Researcher: The target is an Fe-S cluster formation protein from Cytophaga, possibly just one domain of it: MPAFHQSILPLSITQLALNQIAFIKATKNIPEGYGLRVGVRGSGCSGTSFVLGFDQKKDGDNEYLVEGLPVYIEKKHVLYVAGVELDYEDSEEVTGFIFNTDAPA

The starting design is an 81-residue minibinder: SSKKRIRRIAELAAELIAEFMEIIRNNGVENDPEVLMLLAKAIQAYEFFKKNPKKGLDKLFKTILEVLDMEDEILEKARQQ

Computed backbone of the complex, before any changes:
Amino acid sequence: MPAFHQSILPLSITQLALNQIAFIKATKNIPEGYGLRVGVRGSGCSGTSFVLGFDQKKDGDNEYLVEGLPVYIEKKHVLYVAGVELDYEDSEEVTGFIFNTDAPA
Amino acid sequence: SSKKRIRRIAELAAELIAEFMEIIRNNGVENDPEVLMLLAKAIQAYEFFKKNPKKGLDKLFKTILEVLDMEDEILEKARQQ
């Protein structure tokens, strides 16, 4: 088989997170053609915060397709999000999307 | 776990370095000293990260940002031709 130039999705996204993203996209008037933006904000390795949004593809993005959902990650953010797990939690302590950096495989 | 994340970072860093080597070859800049120095720096940062992930993480991240900036320069020059 010839080598594919398909980028490896740098993070994992749980089915719970995917379901919630699909629900929000379907119910909150997110424009057609928008995908999930996963990124970082802050200063390098010790001050980094993860961010989510819905957005169109922009220059400098890698594009991935996850169960029909476009996911956009700036190429400069790829290593910062690598190996992280995007999950969704609905408990008394936390409601919303969670980025796990120490999640089990 | 931290071990899975470290493995994933190493996998993606290796992929990014391999992509840099392809861009160097495809654009004929194998003999540019600045490009060669950065490639060597990236390989060294990658190897150190593999041996000592906690101490090597910051250097690997910063070095890969330099690689990505250099790739943009190489590709922009190619478009101007």

How does it sit?

Modeller: All the structures and outcomes here come from computation, so they are likely but untested by measurement. The binder uses its first and third helices. Helix 1 runs along target loops around I8 to P10 and A82 to G83. Helix 3 lies against a target helix bearing K75, K76, L79 and Y80. Target L79 sits between the two binder helices, and acidic binder residues pair with the two lysines.

Researcher: What does the mutation R5I do in the binder's helix 1?

Modeller: R5 hydrogen-bonds to the backbone of target Y80 and A82 and rests on G83. Predicted affinity is about unchanged, so the start remains the incumbent, our best design so far. Isoleucine only grazes A82, G83 and T101, but binder R8 and E15 gain hydrogen bonds to the target backbone, which may compensate.

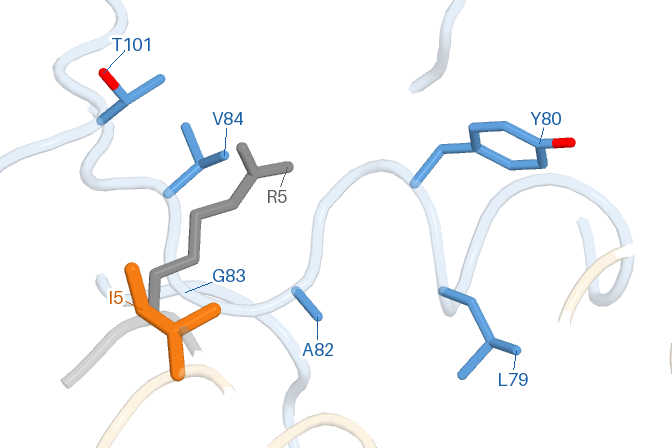
R5I near target Y80, A82 and G83, with the old side chain gray, the new one orange and target residues blue. Dashes in these pictures mark polar contacts in a single prediction; the text counts only contacts that most of the models share.

Researcher: And L16I, further along that helix?

Modeller: L16 lies against target L79. The design comes out level in the prediction and is not kept. Isoleucine reaches L79 too, so the different branching seems to matter little.

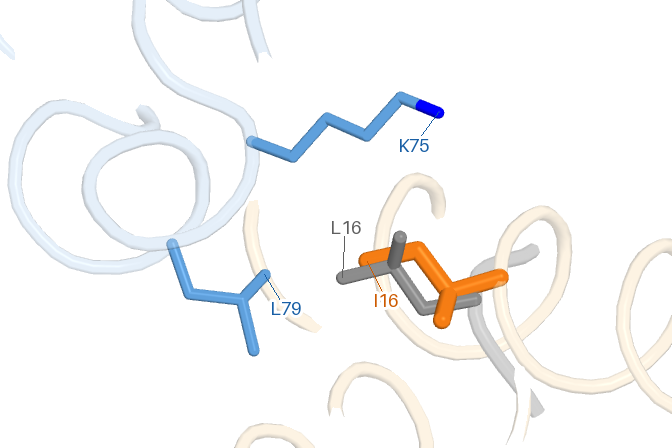
L16I beside target K75 and L79.

Researcher: What about S1N/F61V?

Modeller: S1, at the binder's tip, makes a backbone-to-backbone hydrogen bond with target A103, while F61 in helix 3 covers target L79 and Y80. Predicted affinity falls sharply. No reliable bound arrangement emerges. Shrinking an aromatic ring to valine could leave a gap, but this pair cannot tell us which mutation is responsible.

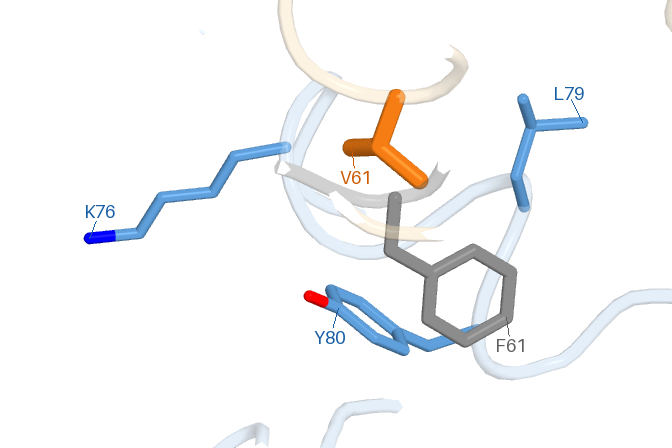
F61V with target K76, L79 and Y80.

Researcher: How does D69Q fare?

Modeller: Binder D69, in helix 3, forms a salt bridge with target K76. This design comes out far behind in the prediction, and its placement on the target becomes uncertain. Glutamine is polar but neutral, which suggests that the negative charge facing K76 matters.

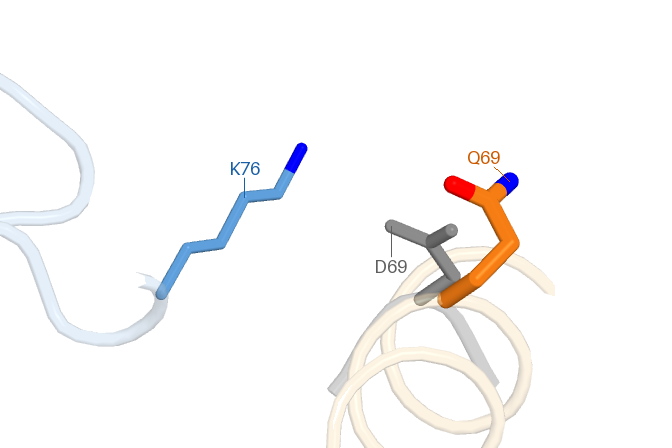
D69Q opposite target K76.

Researcher: And its neighbour, with L68R?

Modeller: L68 nestles against target K75 and K76. There is a large fall in predicted affinity, with no trustworthy pose. Lysines have long hydrocarbon stems that suit a leucine, whereas arginine probably brings its positive charge too close to theirs.

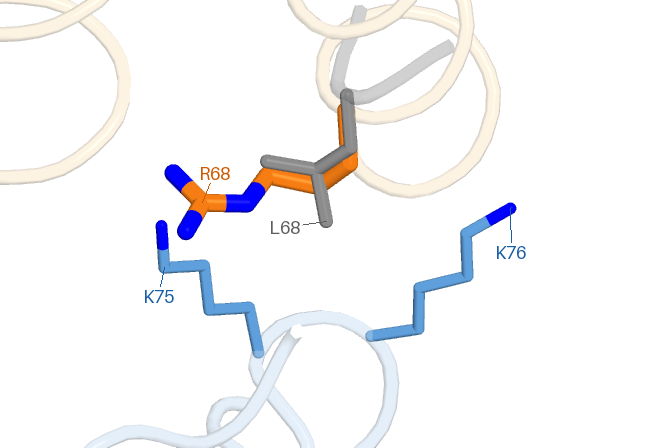
L68R facing target K75 and K76.

Researcher: What happens with F61W?

Modeller: This replaces the phenylalanine lying over target L79 and Y80. The design finishes behind the incumbent in the prediction. The model cannot settle on how it docks, so I can only infer that the larger ring system fits this space poorly.

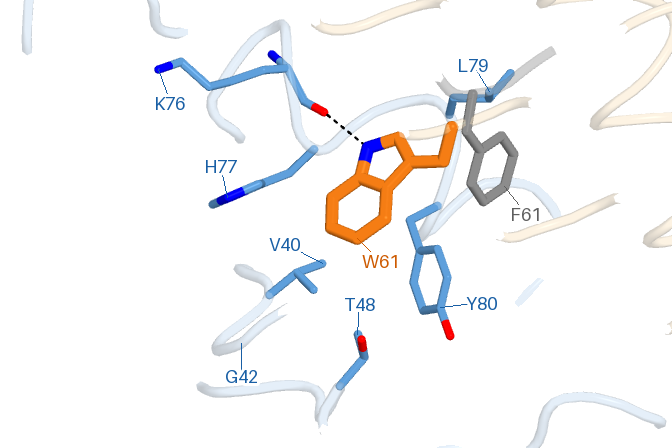
F61W among target K76, H77, L79 and Y80.

Researcher: What does K4Y/E15I do?

Modeller: Both are in helix 1, where K4 touches target A105 and E15 touches target I8. Predicted affinity rises, and this design becomes the incumbent. Y4 now lies on target G83, and I15 meets target F4 and H5. A flat ring can sit close to a glycine, and isoleucine suits a nonpolar patch better than glutamate does. Either mutation, or both, could account for the gain.

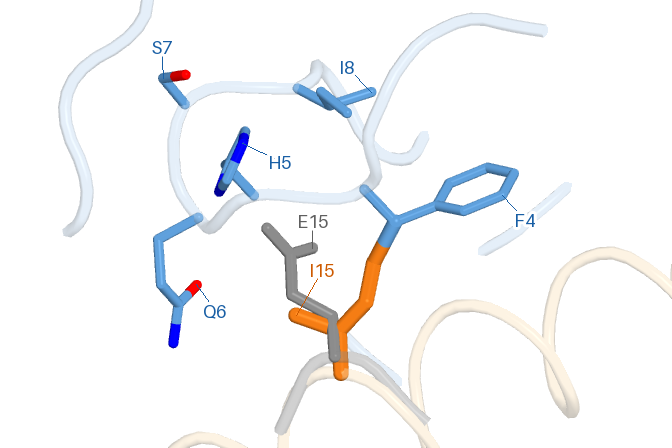
E15I beside target F4, H5 and I8.

Researcher: Building on that, what about S1N/I15R?

Modeller: In the incumbent, the S1 backbone hydrogen-bonds to that of target D102, and I15 contacts F4 and H5. The pair comes out behind in the prediction. N1 only brushes D102, and R15 makes little contact with target F4 and I8. Arginine may be a poor match for that greasy patch, though the two effects cannot be separated.

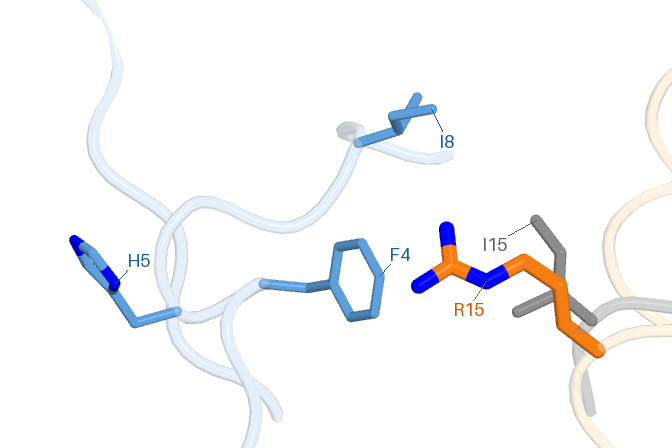
I15R near target F4, H5 and I8.

Researcher: And I64V, in helix 3?

Modeller: I64 is another binder residue pressed against target L79. Predicted affinity hardly moves, and the incumbent stays. Valine maintains that contact, so the extra carbon appears dispensable.

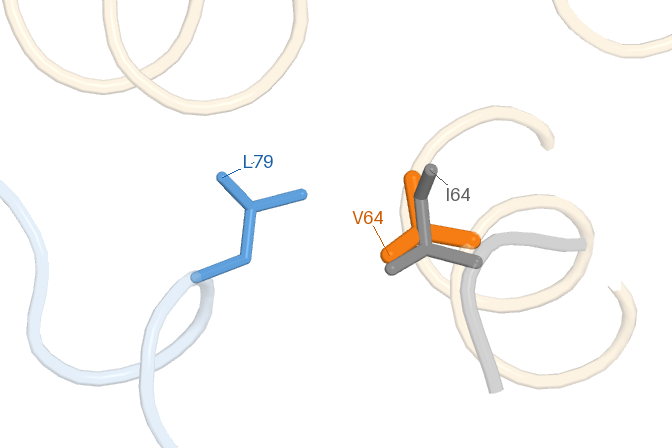
I64V next to target L79.

Researcher: How about E19S?

Modeller: In this incumbent, E19 of helix 1 only skims target H5 and Q6. The prediction puts the two designs about even, so E19 stays. Serine just grazes H5, and presumably there was little to lose.

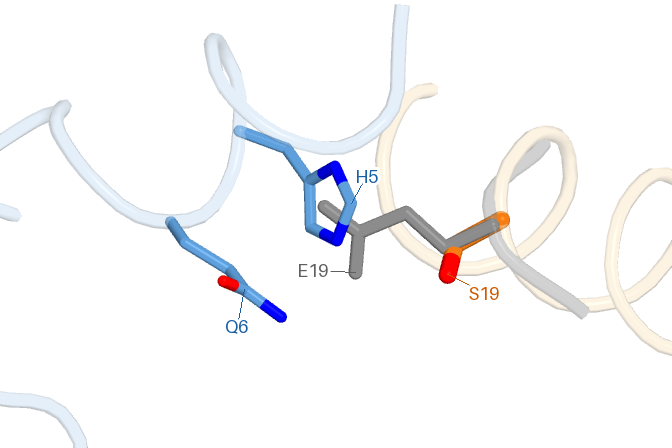
E19S near target H5 and Q6.

Researcher: What about E19D/L68K?

Modeller: That alters the same lightly engaged glutamate, along with the leucine against target K75 and K76. Predicted affinity drops steeply, and no dependable pose remains. I suspect L68K, since serine is tolerated at 19 and arginine at 68 gives a similar result, but lysine is not examined alone.

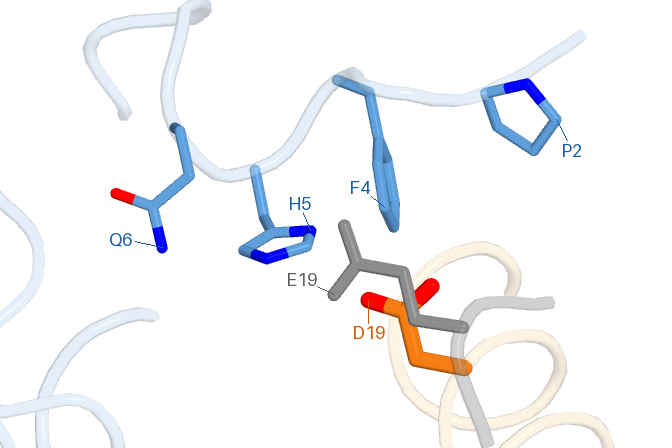
E19D with target F4, H5 and Q6.

Researcher: What does L65W do?

Modeller: L65, in helix 3, leans on target K76. The design comes out ahead in the prediction and takes over as the incumbent, now carrying K4Y/E15I/L65W. Tryptophan keeps the K76 contact and also reaches target Y80. Its broad ring probably covers more of the lysine stem while adding aromatic packing.

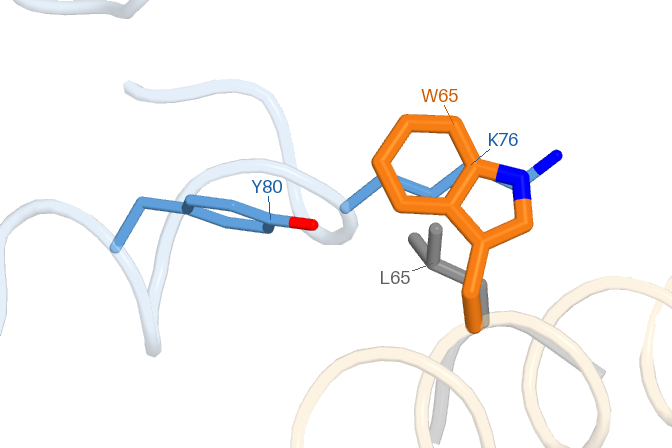
L65W against target K76 and Y80.

Researcher: And E19L/W65N from there?

Modeller: E19 now hydrogen-bonds to target Q6 and forms a salt bridge with K75, while W65 spans K76 and Y80. Predicted affinity falls. L19 finds no lasting partner, N65 touches only K76, and binder E71 loses its salt bridge to K75. Giving up the Y80 contact is a plausible cause, though the mutation at 19 may contribute.

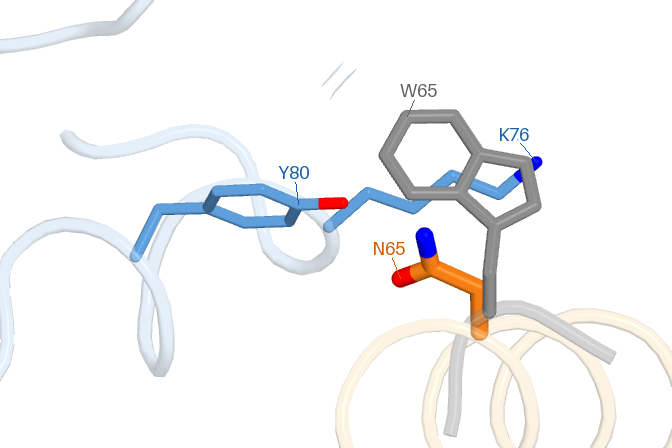
W65N with target K76 and Y80.

Researcher: What does F61V do by itself?

Modeller: The incumbent's F61 still sits on target L79 and Y80. In the prediction, this design trails by a wide margin. Valine touches both residues, but binder E19 and E71 lose their salt bridges to K75. The contacts alone don't explain so large a drop. Since tryptophan also comes out behind, phenylalanine's size and shape probably fit this spot particularly well.

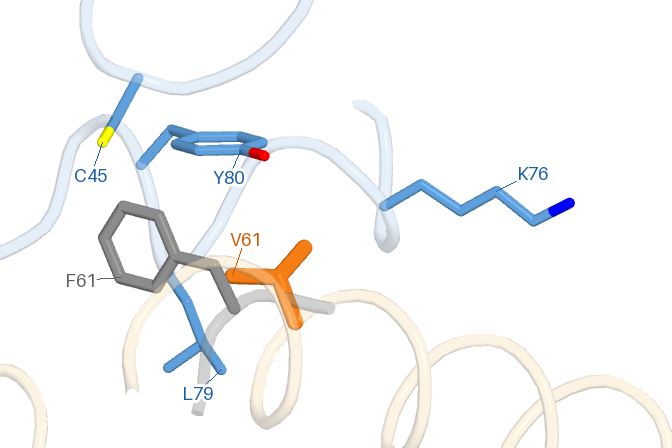
F61V with target C45, K76, L79 and Y80.

Researcher: How does L16K compare?

Modeller: In the incumbent, L16 rests against target K75. Predicted affinity stays roughly where it was, and the mutation is not adopted. K16 makes no persistent contact and both salt bridges to K75 disappear, while binder W65 gains a hydrogen bond to the K76 backbone. This suggests that neither the L16 contact nor those bridges are essential.

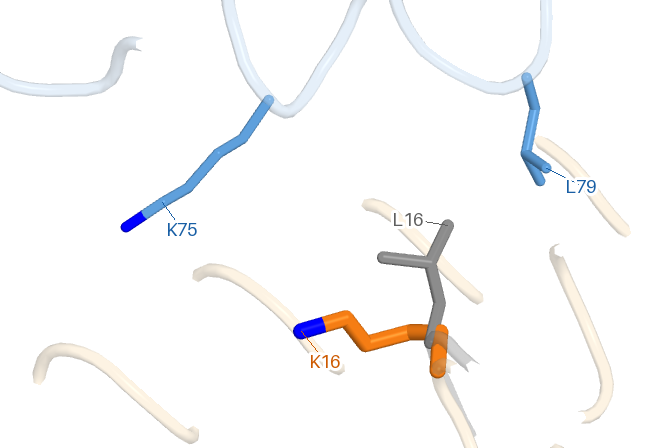
L16K near target K75 and L79.

Researcher: And R5K?

Modeller: R5 hydrogen-bonds to the backbone of target Y80 and A82, and contacts G83, V84 and T101. The result is about a tie in the prediction, so arginine stays. Lysine makes only glancing contact with A82, G83 and T101. As with isoleucine, losing those bonds costs little, so R5 seems less important than its contacts imply.

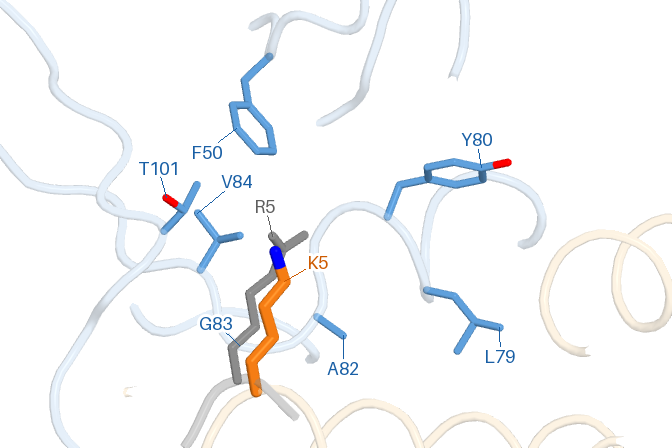
R5K near target Y80, A82, G83 and T101.

Researcher: What about L12Q?

Modeller: L12, in helix 1, sits against target P10 and A82. Predicted affinity rises, making this the new incumbent. Glutamine keeps both contacts, adds V78 and hydrogen-bonds to the backbone of target I8. Binder R8 also gains a bond to the P10 backbone, and E11 touches I8. Glutamine likely succeeds by packing with its stem while its amide satisfies a backbone group in the loop, which leucine cannot do.

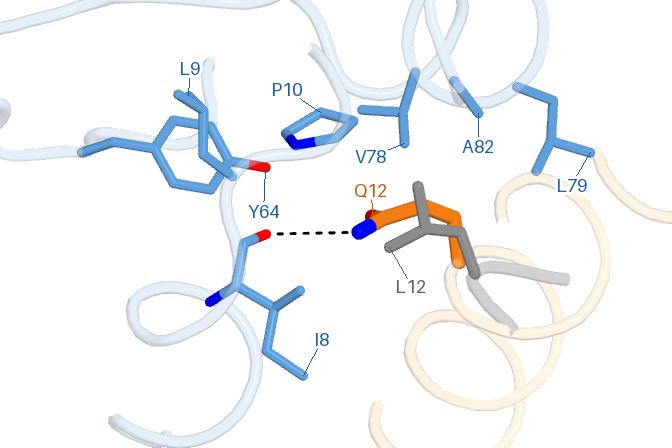
L12Q among target I8, P10, V78 and A82.

Researcher: What does I15N do on that background?

Modeller: I15 now lies against target I8. The design comes out behind in the prediction. Asparagine touches target F4 instead, and binder R8 loses its bond to the P10 backbone. A short polar side chain is probably a poorer partner for this nonpolar patch.

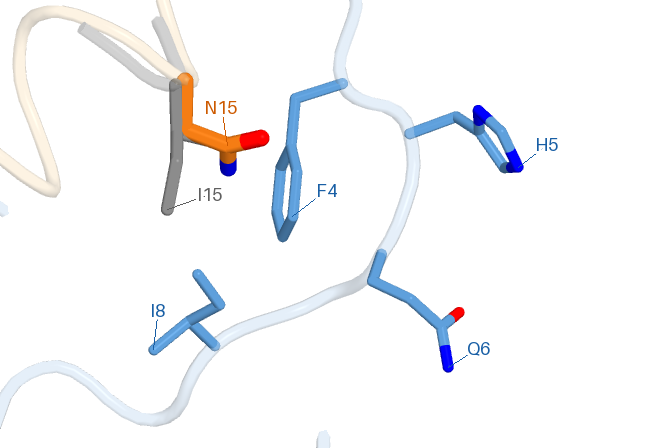
I15N beside target F4, H5 and I8.

Researcher: And I15L?

Modeller: It replaces the same isoleucine on target I8. Predicted affinity is essentially the same, and the incumbent stands. Leucine preserves the contact, suggesting that hydrophobic character matters more here than branching.

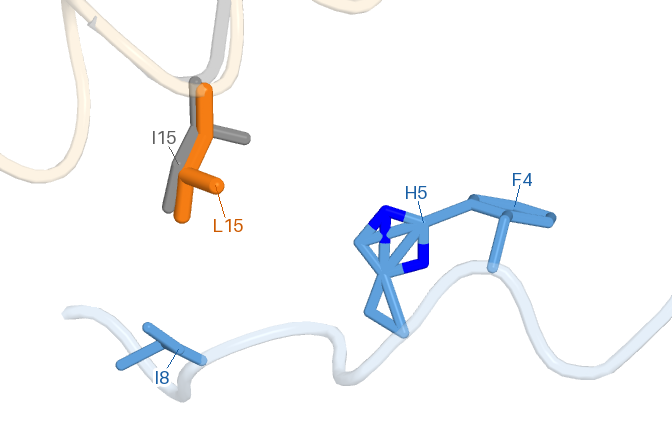
I15L beside target F4, H5 and I8.

Researcher: Which design is best overall?

Modeller: The one carrying K4Y/L12Q/E15I/L65W, which comes out far ahead of the start in the prediction and has a confidently modelled interface: SSKYRIRRIAEQAAILIAEFMEIIRNNGVENDPEVLMLLAKAIQAYEFFKKNPKKGLDKLFKTIWEVLDMEDEILEKARQQ

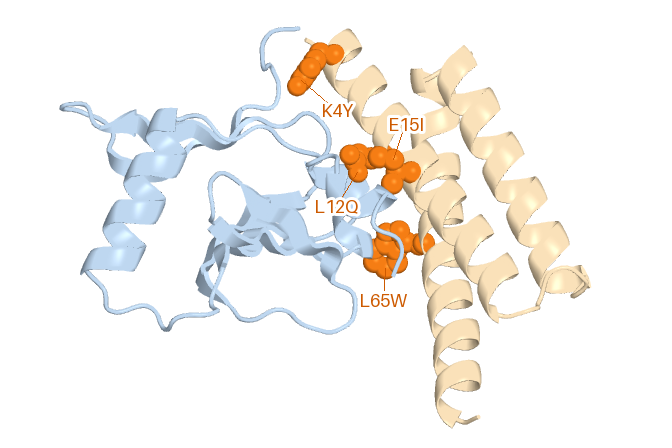
The whole final complex, with the target pale blue, the binder pale orange and side chains that differ from the start as orange spheres.

Researcher: So what does this target want from a binder?

Modeller: The predictions favor a close fit between helix 3 and target K75, K76, L79 and Y80. That means phenylalanine at binder position 61, tryptophan at 65 against K76, leucine at 68 on the lysine stems, and a negative charge at 69.

On helix 1, they favor glutamine at 12, which both packs and bonds to the target backbone, and isoleucine or leucine at 15 against target I8. Tyrosine at 4 belongs to the best design, but its own contribution is never isolated. Positions 5, 16, 19 and 64 tolerate the single substitutions tried.

The changes to avoid, by these predictions, are shrinking or enlarging F61, placing a positive charge at 68, neutralizing D69 and putting a polar side chain at 15.